The target is a DUF4326 domain-containing protein. Its site consists mostly of arginine-rich loops, along with a short stretch of strand and an arginine from a helix.

The target sequence is: MSERVQLRRARGWRKPEHTIIVSRPSRWGNPYPVRVYGRNQALRLYAEHLRQHPHVCSAIREELAGRNLACWCRLDEPCHADLLLCVARGIPLDALLDKPGEDEV

The starting design, a helical minibinder of 66 residues, is: SEQEEYQRLYDEFMDMENELEDRKEFKEAFSDKELDRVFKEAADMSFDEFKAKMKEILAKFAKILQ

Co-folded model of the target and the binder:
Amino acid sequence: MSERVQLRRARGWRKPEHTIIVSRPSRWGNPYPVRVYGRNQALRLYAEHLRQHPHVCSAIREELAGRNLACWCRLDEPCHADLLLCVARGIPLDALLDKPGEDEV
Amino acid sequence: SEQEEYQRLYDEFMDMENELEDRKEFKEAFSDKELDRVFKEAADMSFDEFKAKMKEILAKFAKILQ
Repeated sequence: MSERVQLRRARGWRKPEHTIIVSRPSRWGNPYPVRVYGRNQALRLYAEHLRQHPHVCSAIREELAGRNLACWCRLDEPCHADLLLCVARGIPLDALLDKPGEDEV
Repeated sequence: SEQEEYQRLYDEFMDMENELEDRKEFKEAFSDKELDRVFKEAADMSFDEFKAKMKEILAKFAKILQ
């Protein structure tokens, strides 16, 4: 099952097989940097972008489905990789945004 | 592709760092803070900038391995 992976520079740690790096400057990076918008706003902007561009979602499903998605974000933080996983699995983005942010605060 | 090249550069960095990490020359030339900064700053780079930075660092790693 695909999942998020936290990238590390720790001794002996290696990126798992079938894992795609999605942090910037990867093509799969969030164009709305957390440093500029804050985490919640960066994720909402990216989710809205995905809703407005179905062909981007199609590319995500074609290229990222079945892959683990690696980013530098801690696993206990919301990350654009969560949105990518939802799209790759065919889960509606509204389920993630309307519920997880409010429920997990 | 750029994605494949990105992942190759990352993997090469990790491989060489693992080989170098206990060497005196390496520890004198690089701090953990300096190397962590590379990846923190990568978030604000274009891919071409990241590639150039990684190649610069890998060349320095290779000199120490010689």

At the start, binder helix 1 runs past the target's strand at I21 and the loops on either side, while helix 3 reaches target R9, R24, R35 and W72. Each trial alters the incumbent, meaning the best design so far. All structures and effects on binding described here come from computer prediction, with no laboratory measurement behind them.

What happens with F39D, which puts an acid in place of an aromatic ring in binder helix 3?

The change is disfavored by the calculation. F39 rests against target R9 and W72, and with aspartate there the binder cannot be placed reliably. An acid might seem a good partner for the arginine, but it probably cannot replace a nonpolar surface beside the tryptophan. F39 stays.

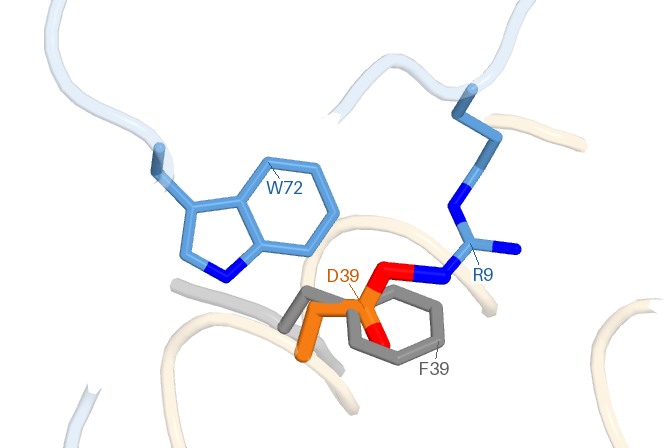
F39D beside target R9 and W72, with the old side chain in gray, the new one in orange and target residues in blue. Throughout, dashed lines are the polar contacts of just the one model drawn; the description keeps to bonds found in a majority of the models.

How does D44E, a longer acid in helix 3, fare?

The predicted effect is about neutral. D44 forms salt bridges with target R24 and R35, whereas glutamate pairs only with R35. The extra reach brings no evident benefit, and the starting design remains the incumbent.

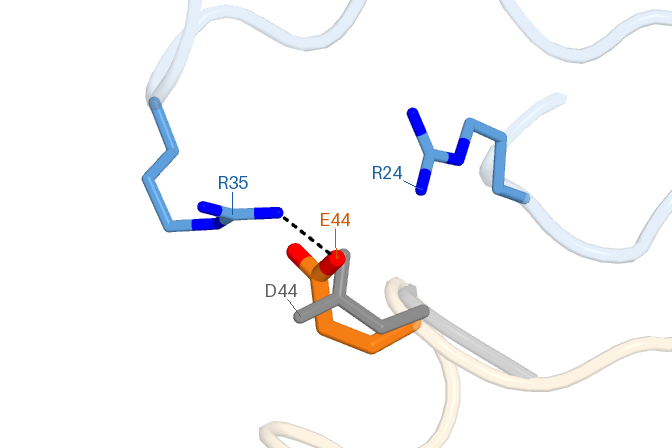
D44E with target R24 and R35.

What does Y6R do in helix 1?

It brings a large predicted loss and is dropped. Y6 lies against target I21, P25 and S26 and hydrogen bonds to S23, using both the broad ring and the polar tip of tyrosine. The arginine variant has no dependable bound model. It likely fits this surface poorly, and it adds positive charge near an already positive site.

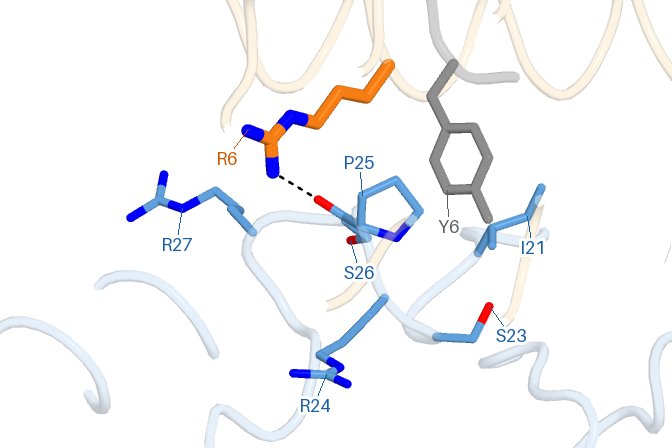
Y6R among target I21, S23, R24, P25, S26 and R27.

And Q7D, at the next position along the helix?

This change is expected to help. Aspartate keeps the glutamine's hydrogen bond to the backbone of target I21, though it no longer packs against that residue. Elsewhere, binder Q3 gains contact with target I20, and binder Y10 with target W13. The shorter side chain may let the helix settle more snugly. D7 is carried forward.

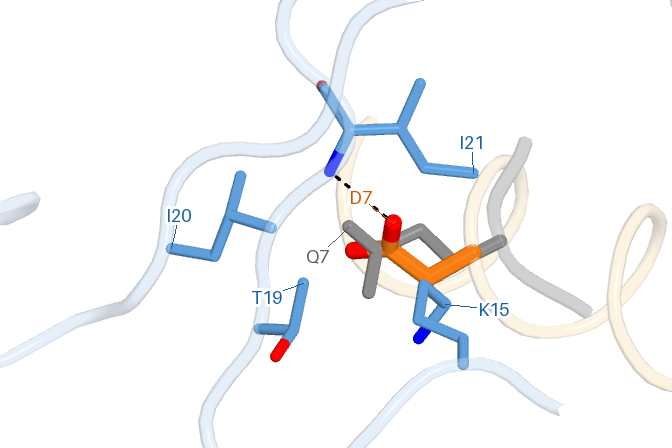
Q7D near target K15, T19, I20 and I21.

What comes of D11Y, which trades a helix 1 acid for an aromatic ring?

The predicted effect is strongly negative. D11 forms a salt bridge with target K15; tyrosine instead lies against target R14 and K15 and hydrogen bonds to the lysine's side chain and backbone. Binder D7 picks up a salt bridge to K15, but binder Q3 and D7 lose their hydrogen bonds to the target's I21 backbone, and binder Y10 leaves target W72. Making room for the ring seems to disturb the rest of the helix, so D11 is kept.

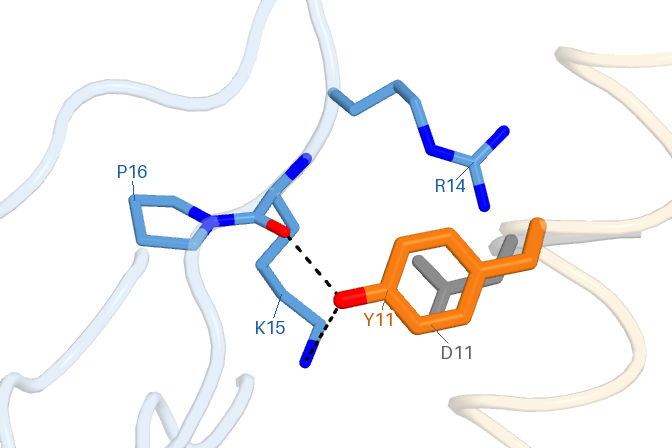
D11Y with target R14, K15 and P16.

What is the effect of D32S in helix 3?

It is expected to hurt badly. D32 makes a salt bridge with target R9, which neutral serine cannot do, and no trustworthy complex emerges for the variant. Binder E17 and D36 also pair with that arginine, but apparently cannot make up the difference. The incumbent stands.

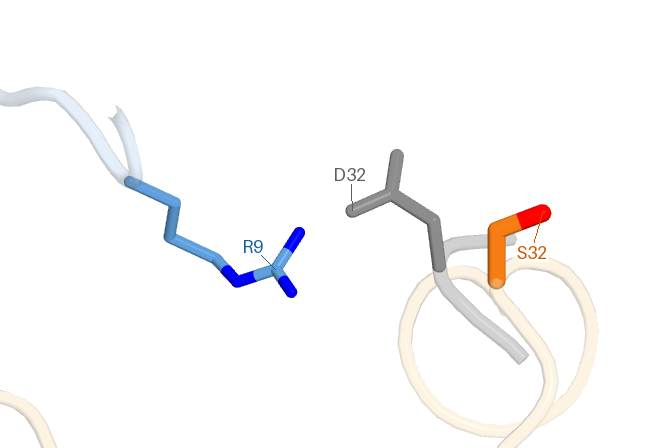
D32S laid onto the earlier design's pose, beside target R9.

How does serine do at binder position 7, as D7S?

The result is a predicted loss. Serine hydrogen bonds to target K15 in place of the I21 backbone. Binder Q3 also switches partners, giving up its hydrogen bonds to target I21 and S26 for one to W28. Glutamine and aspartate at position 7 both reach the strand's backbone, which suggests that this attachment matters. D7 remains.

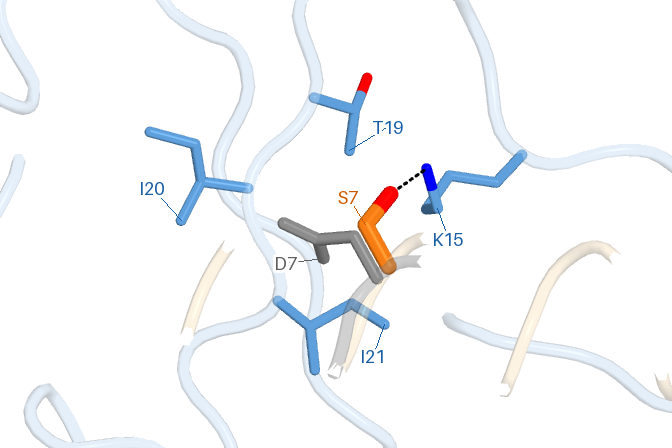
D7S near target K15, T19, I20 and I21.

What about D22W, in the loop after binder helix 1?

The calculation disfavors it. Aspartate forms a salt bridge with target R11, while tryptophan only grazes that residue. The binder appears to give up a charge pair and get little packing in return, and the change is discarded.

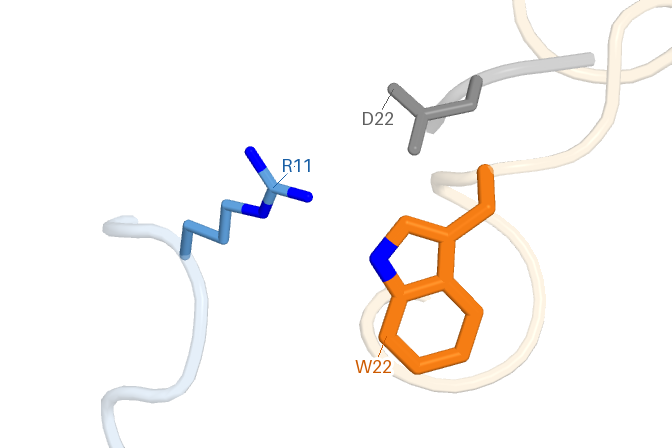
D22W beside target R11.

What follows from E21R, a charge reversal at the end of helix 1?

The predicted effect is positive. E21 packs against target R11 and forms a salt bridge with it. Arginine keeps the packing and hydrogen bonds to the backbone of target R9, although its charge now sits near those of R9 and R11. Binder D7 also gains a salt bridge with target K15, and binder N18 meets target G12. These additions may outweigh the repulsion, and the variant becomes the incumbent.

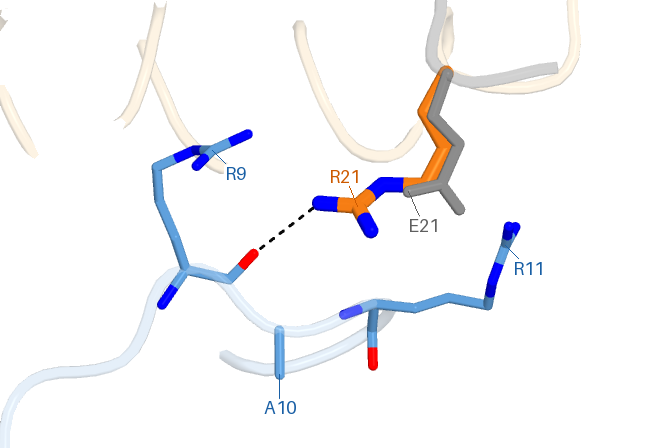
E21R with target R9, A10 and R11.

How do Y10E in helix 1 and E56S in helix 4 fare together?

The pair is strongly disfavored by the calculation, and neither is kept. Y10 nestles among target L7, W13, I21 and W72 and hydrogen bonds to the R8 backbone, whereas E56 has no lasting contact with the target. The variant's placement is too uncertain to read. Putting a charge into that nonpolar patch is the likelier cause, but this trial cannot separate the changes.

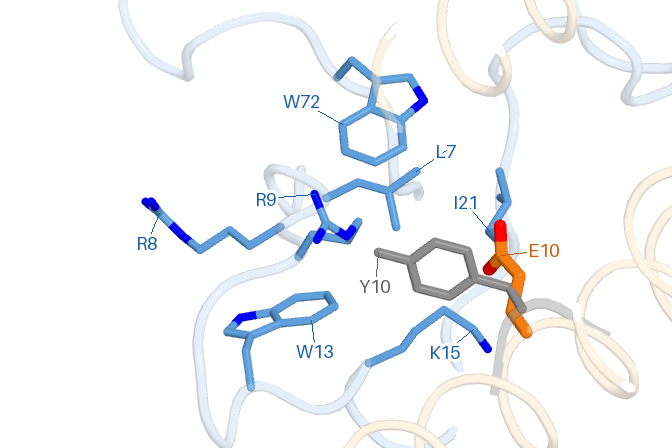
Y10E laid onto the earlier design's pose, among target L7, R8, W13, I21 and W72.

What does M14F, a ring in place of a flexible side chain in helix 1, bring?

It brings a predicted gain. Methionine touches target R9 and W13; phenylalanine sits against target L7, W13 and W72, a nonpolar cluster that plausibly suits a rigid aromatic ring. Binder Y6 gains hydrogen bonds to target S23 and the backbone of S23 and R24. In exchange, binder Y10 loses its contacts with target R8 and W13, and binder D7 its salt bridge with target K15. F14 joins the incumbent.

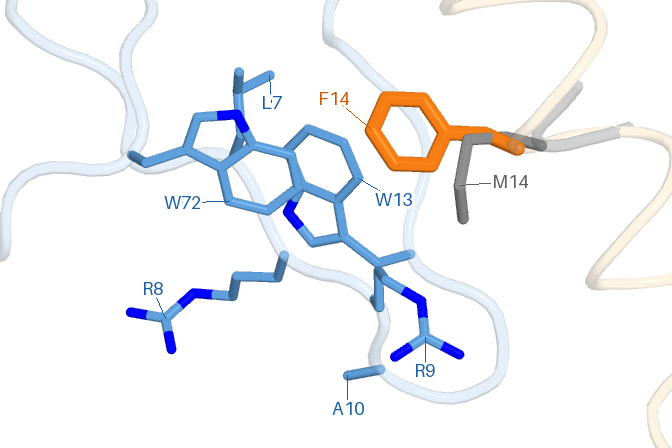
M14F among target L7, R9, W13 and W72.

Does S46T, in the loop after binder helix 3, make a difference?

The calculation is essentially indifferent to it. Serine and threonine both merely brush target P25, so the added methyl group seems to have little to act on. The incumbent keeps S46.

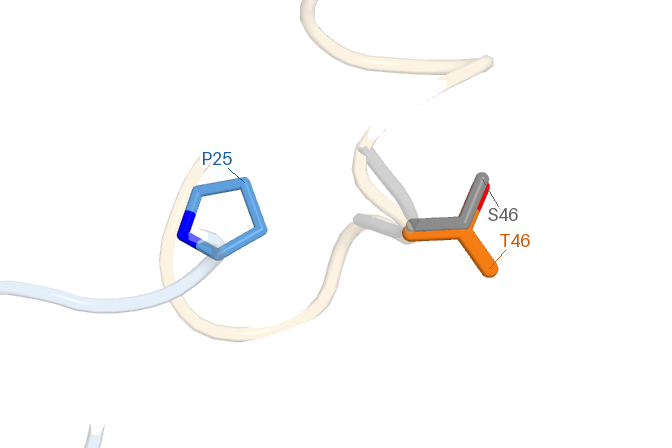
S46T near target P25.

What if F39P in helix 3 is combined with S46T?

The combination is favored by the calculation, and both changes are carried forward. Proline keeps the phenylalanine's contact with target W72 but not with R9, and T46 still only skims target P25. Binder D44 regains a salt bridge with target R24, while binder Y10 loses packing against target L7 and a hydrogen bond to W72. Since S46T alone is neutral, proline is the probable source of the gain, though it is not tested by itself. Unlike aspartate, it offers the tryptophan a nonpolar ring, and it may also adjust the shape of the helix.

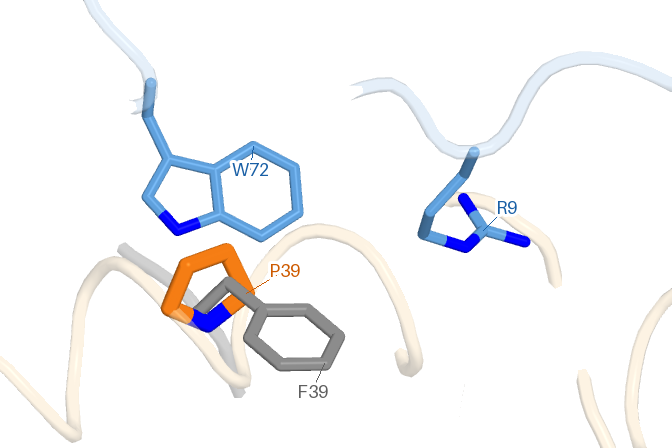
F39P beside target R9 and W72.

How does a bulky residue do at binder position 32, as D32W?

The change is expected to hurt. Tryptophan lies against target R9, but the aspartate's salt bridge is gone. Aromatic rings can pair well with arginine, yet the losses with both serine and tryptophan suggest that this position needs its negative charge. D32 stays.

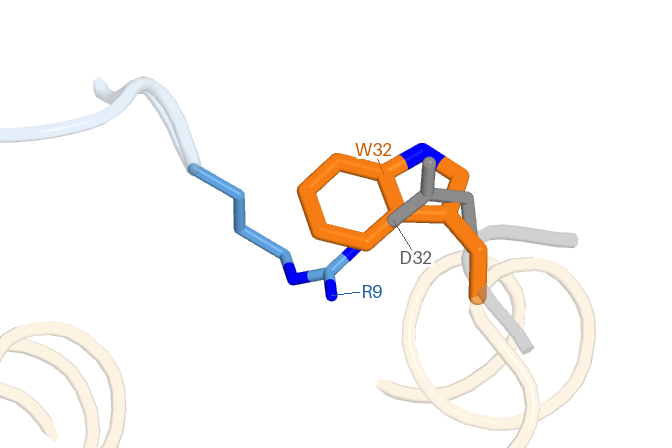
D32W beside target R9.

What is the result of F13D in helix 1?

It is a large predicted loss. F13 lies against target R9, and the aspartate variant finds no convincing bound arrangement. As with F39D, being near an arginine does not make a position suitable for an acid. The ring may cradle the arginine or support the binder's own fold, and it is retained.

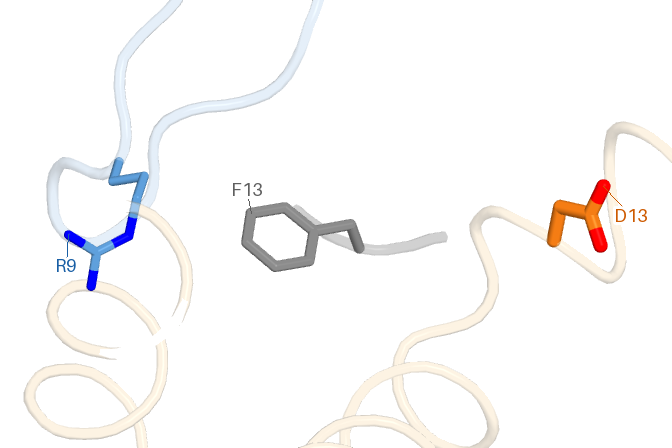
F13D laid onto the earlier design's pose, beside target R9.

What happens when T46V replaces a hydroxyl with a methyl group in the binder's loop?

The prediction hardly moves. Valine, like threonine, makes only glancing contact with target P25. Binder D44 loses its salt bridge with target R24 at no clear cost, echoing the D44E trial. T46 remains in the incumbent.

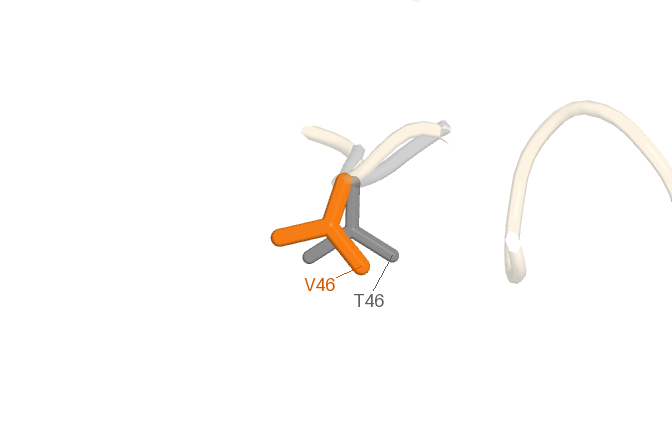
T46V, with no target residue close enough to be drawn.

And D36E, which lengthens an acid in helix 3?

It is expected neither to help nor to hurt. D36 forms a salt bridge with target R9, while glutamate scarcely reaches it. The contacts do not explain why this bridge seems dispensable when that of binder D32 does not. D36 is kept.

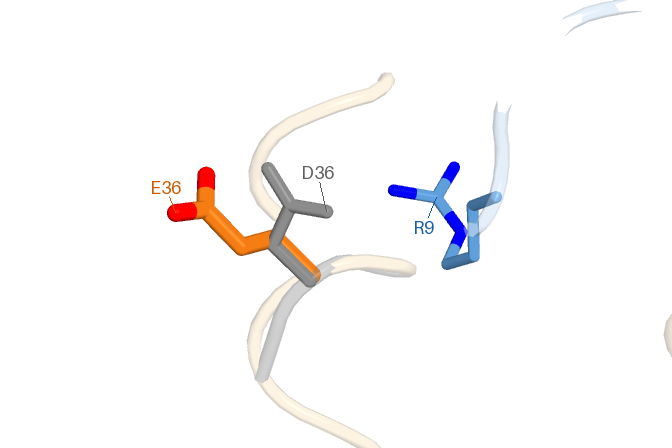
D36E beside target R9.

The best design overall carries Q7D, M14F, E21R, F39P and S46T. It shows a large predicted gain over the start, and its interface is modelled with confidence.

Its sequence is: SEQEEYDRLYDEFFDMENELRDRKEFKEAFSDKELDRVPKEAADMTFDEFKAKMKEILAKFAKILQ

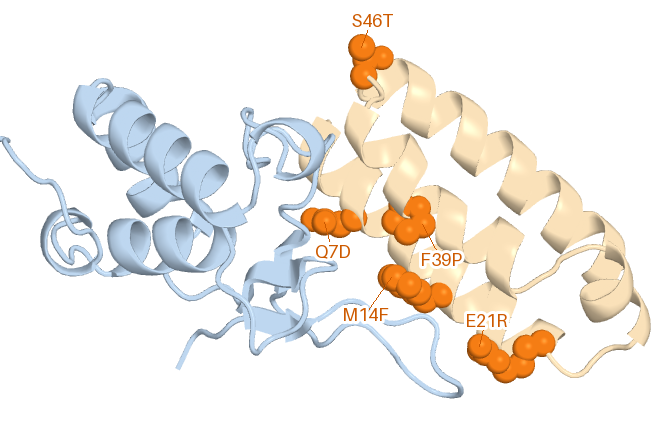
The whole final complex, with the target in pale blue, the binder in pale orange and side chains that differ from the start as orange spheres.

What, then, does this target want from a binder?

The predictions favor an aromatic face on helix 1: binder Y6 against target I21, P25 and S26, binder Y10 and F14 over the patch formed by target L7, W13, I21 and W72, and binder F13 against target R9. Beside this face, they favor polar side chains that hydrogen bond to the target's I21 backbone, as binder Q3 and D7 do.

Acids are preferred at binder positions 11, 22 and 32, facing target K15, R11 and R9 respectively. Charge matching is not the whole story, however: arginine is preferred to glutamate at binder position 21, where it reaches the target's backbone, and position 39 does best with a nonpolar ring against target W72. Binder positions 36, 44 and 46 tolerate the conservative changes tried. The predictions argue against putting charges in place of the interface's aromatic rings, trading the key aspartates for neutral residues, or gaining local contacts at the expense of the hydrogen bonds to the target's strand.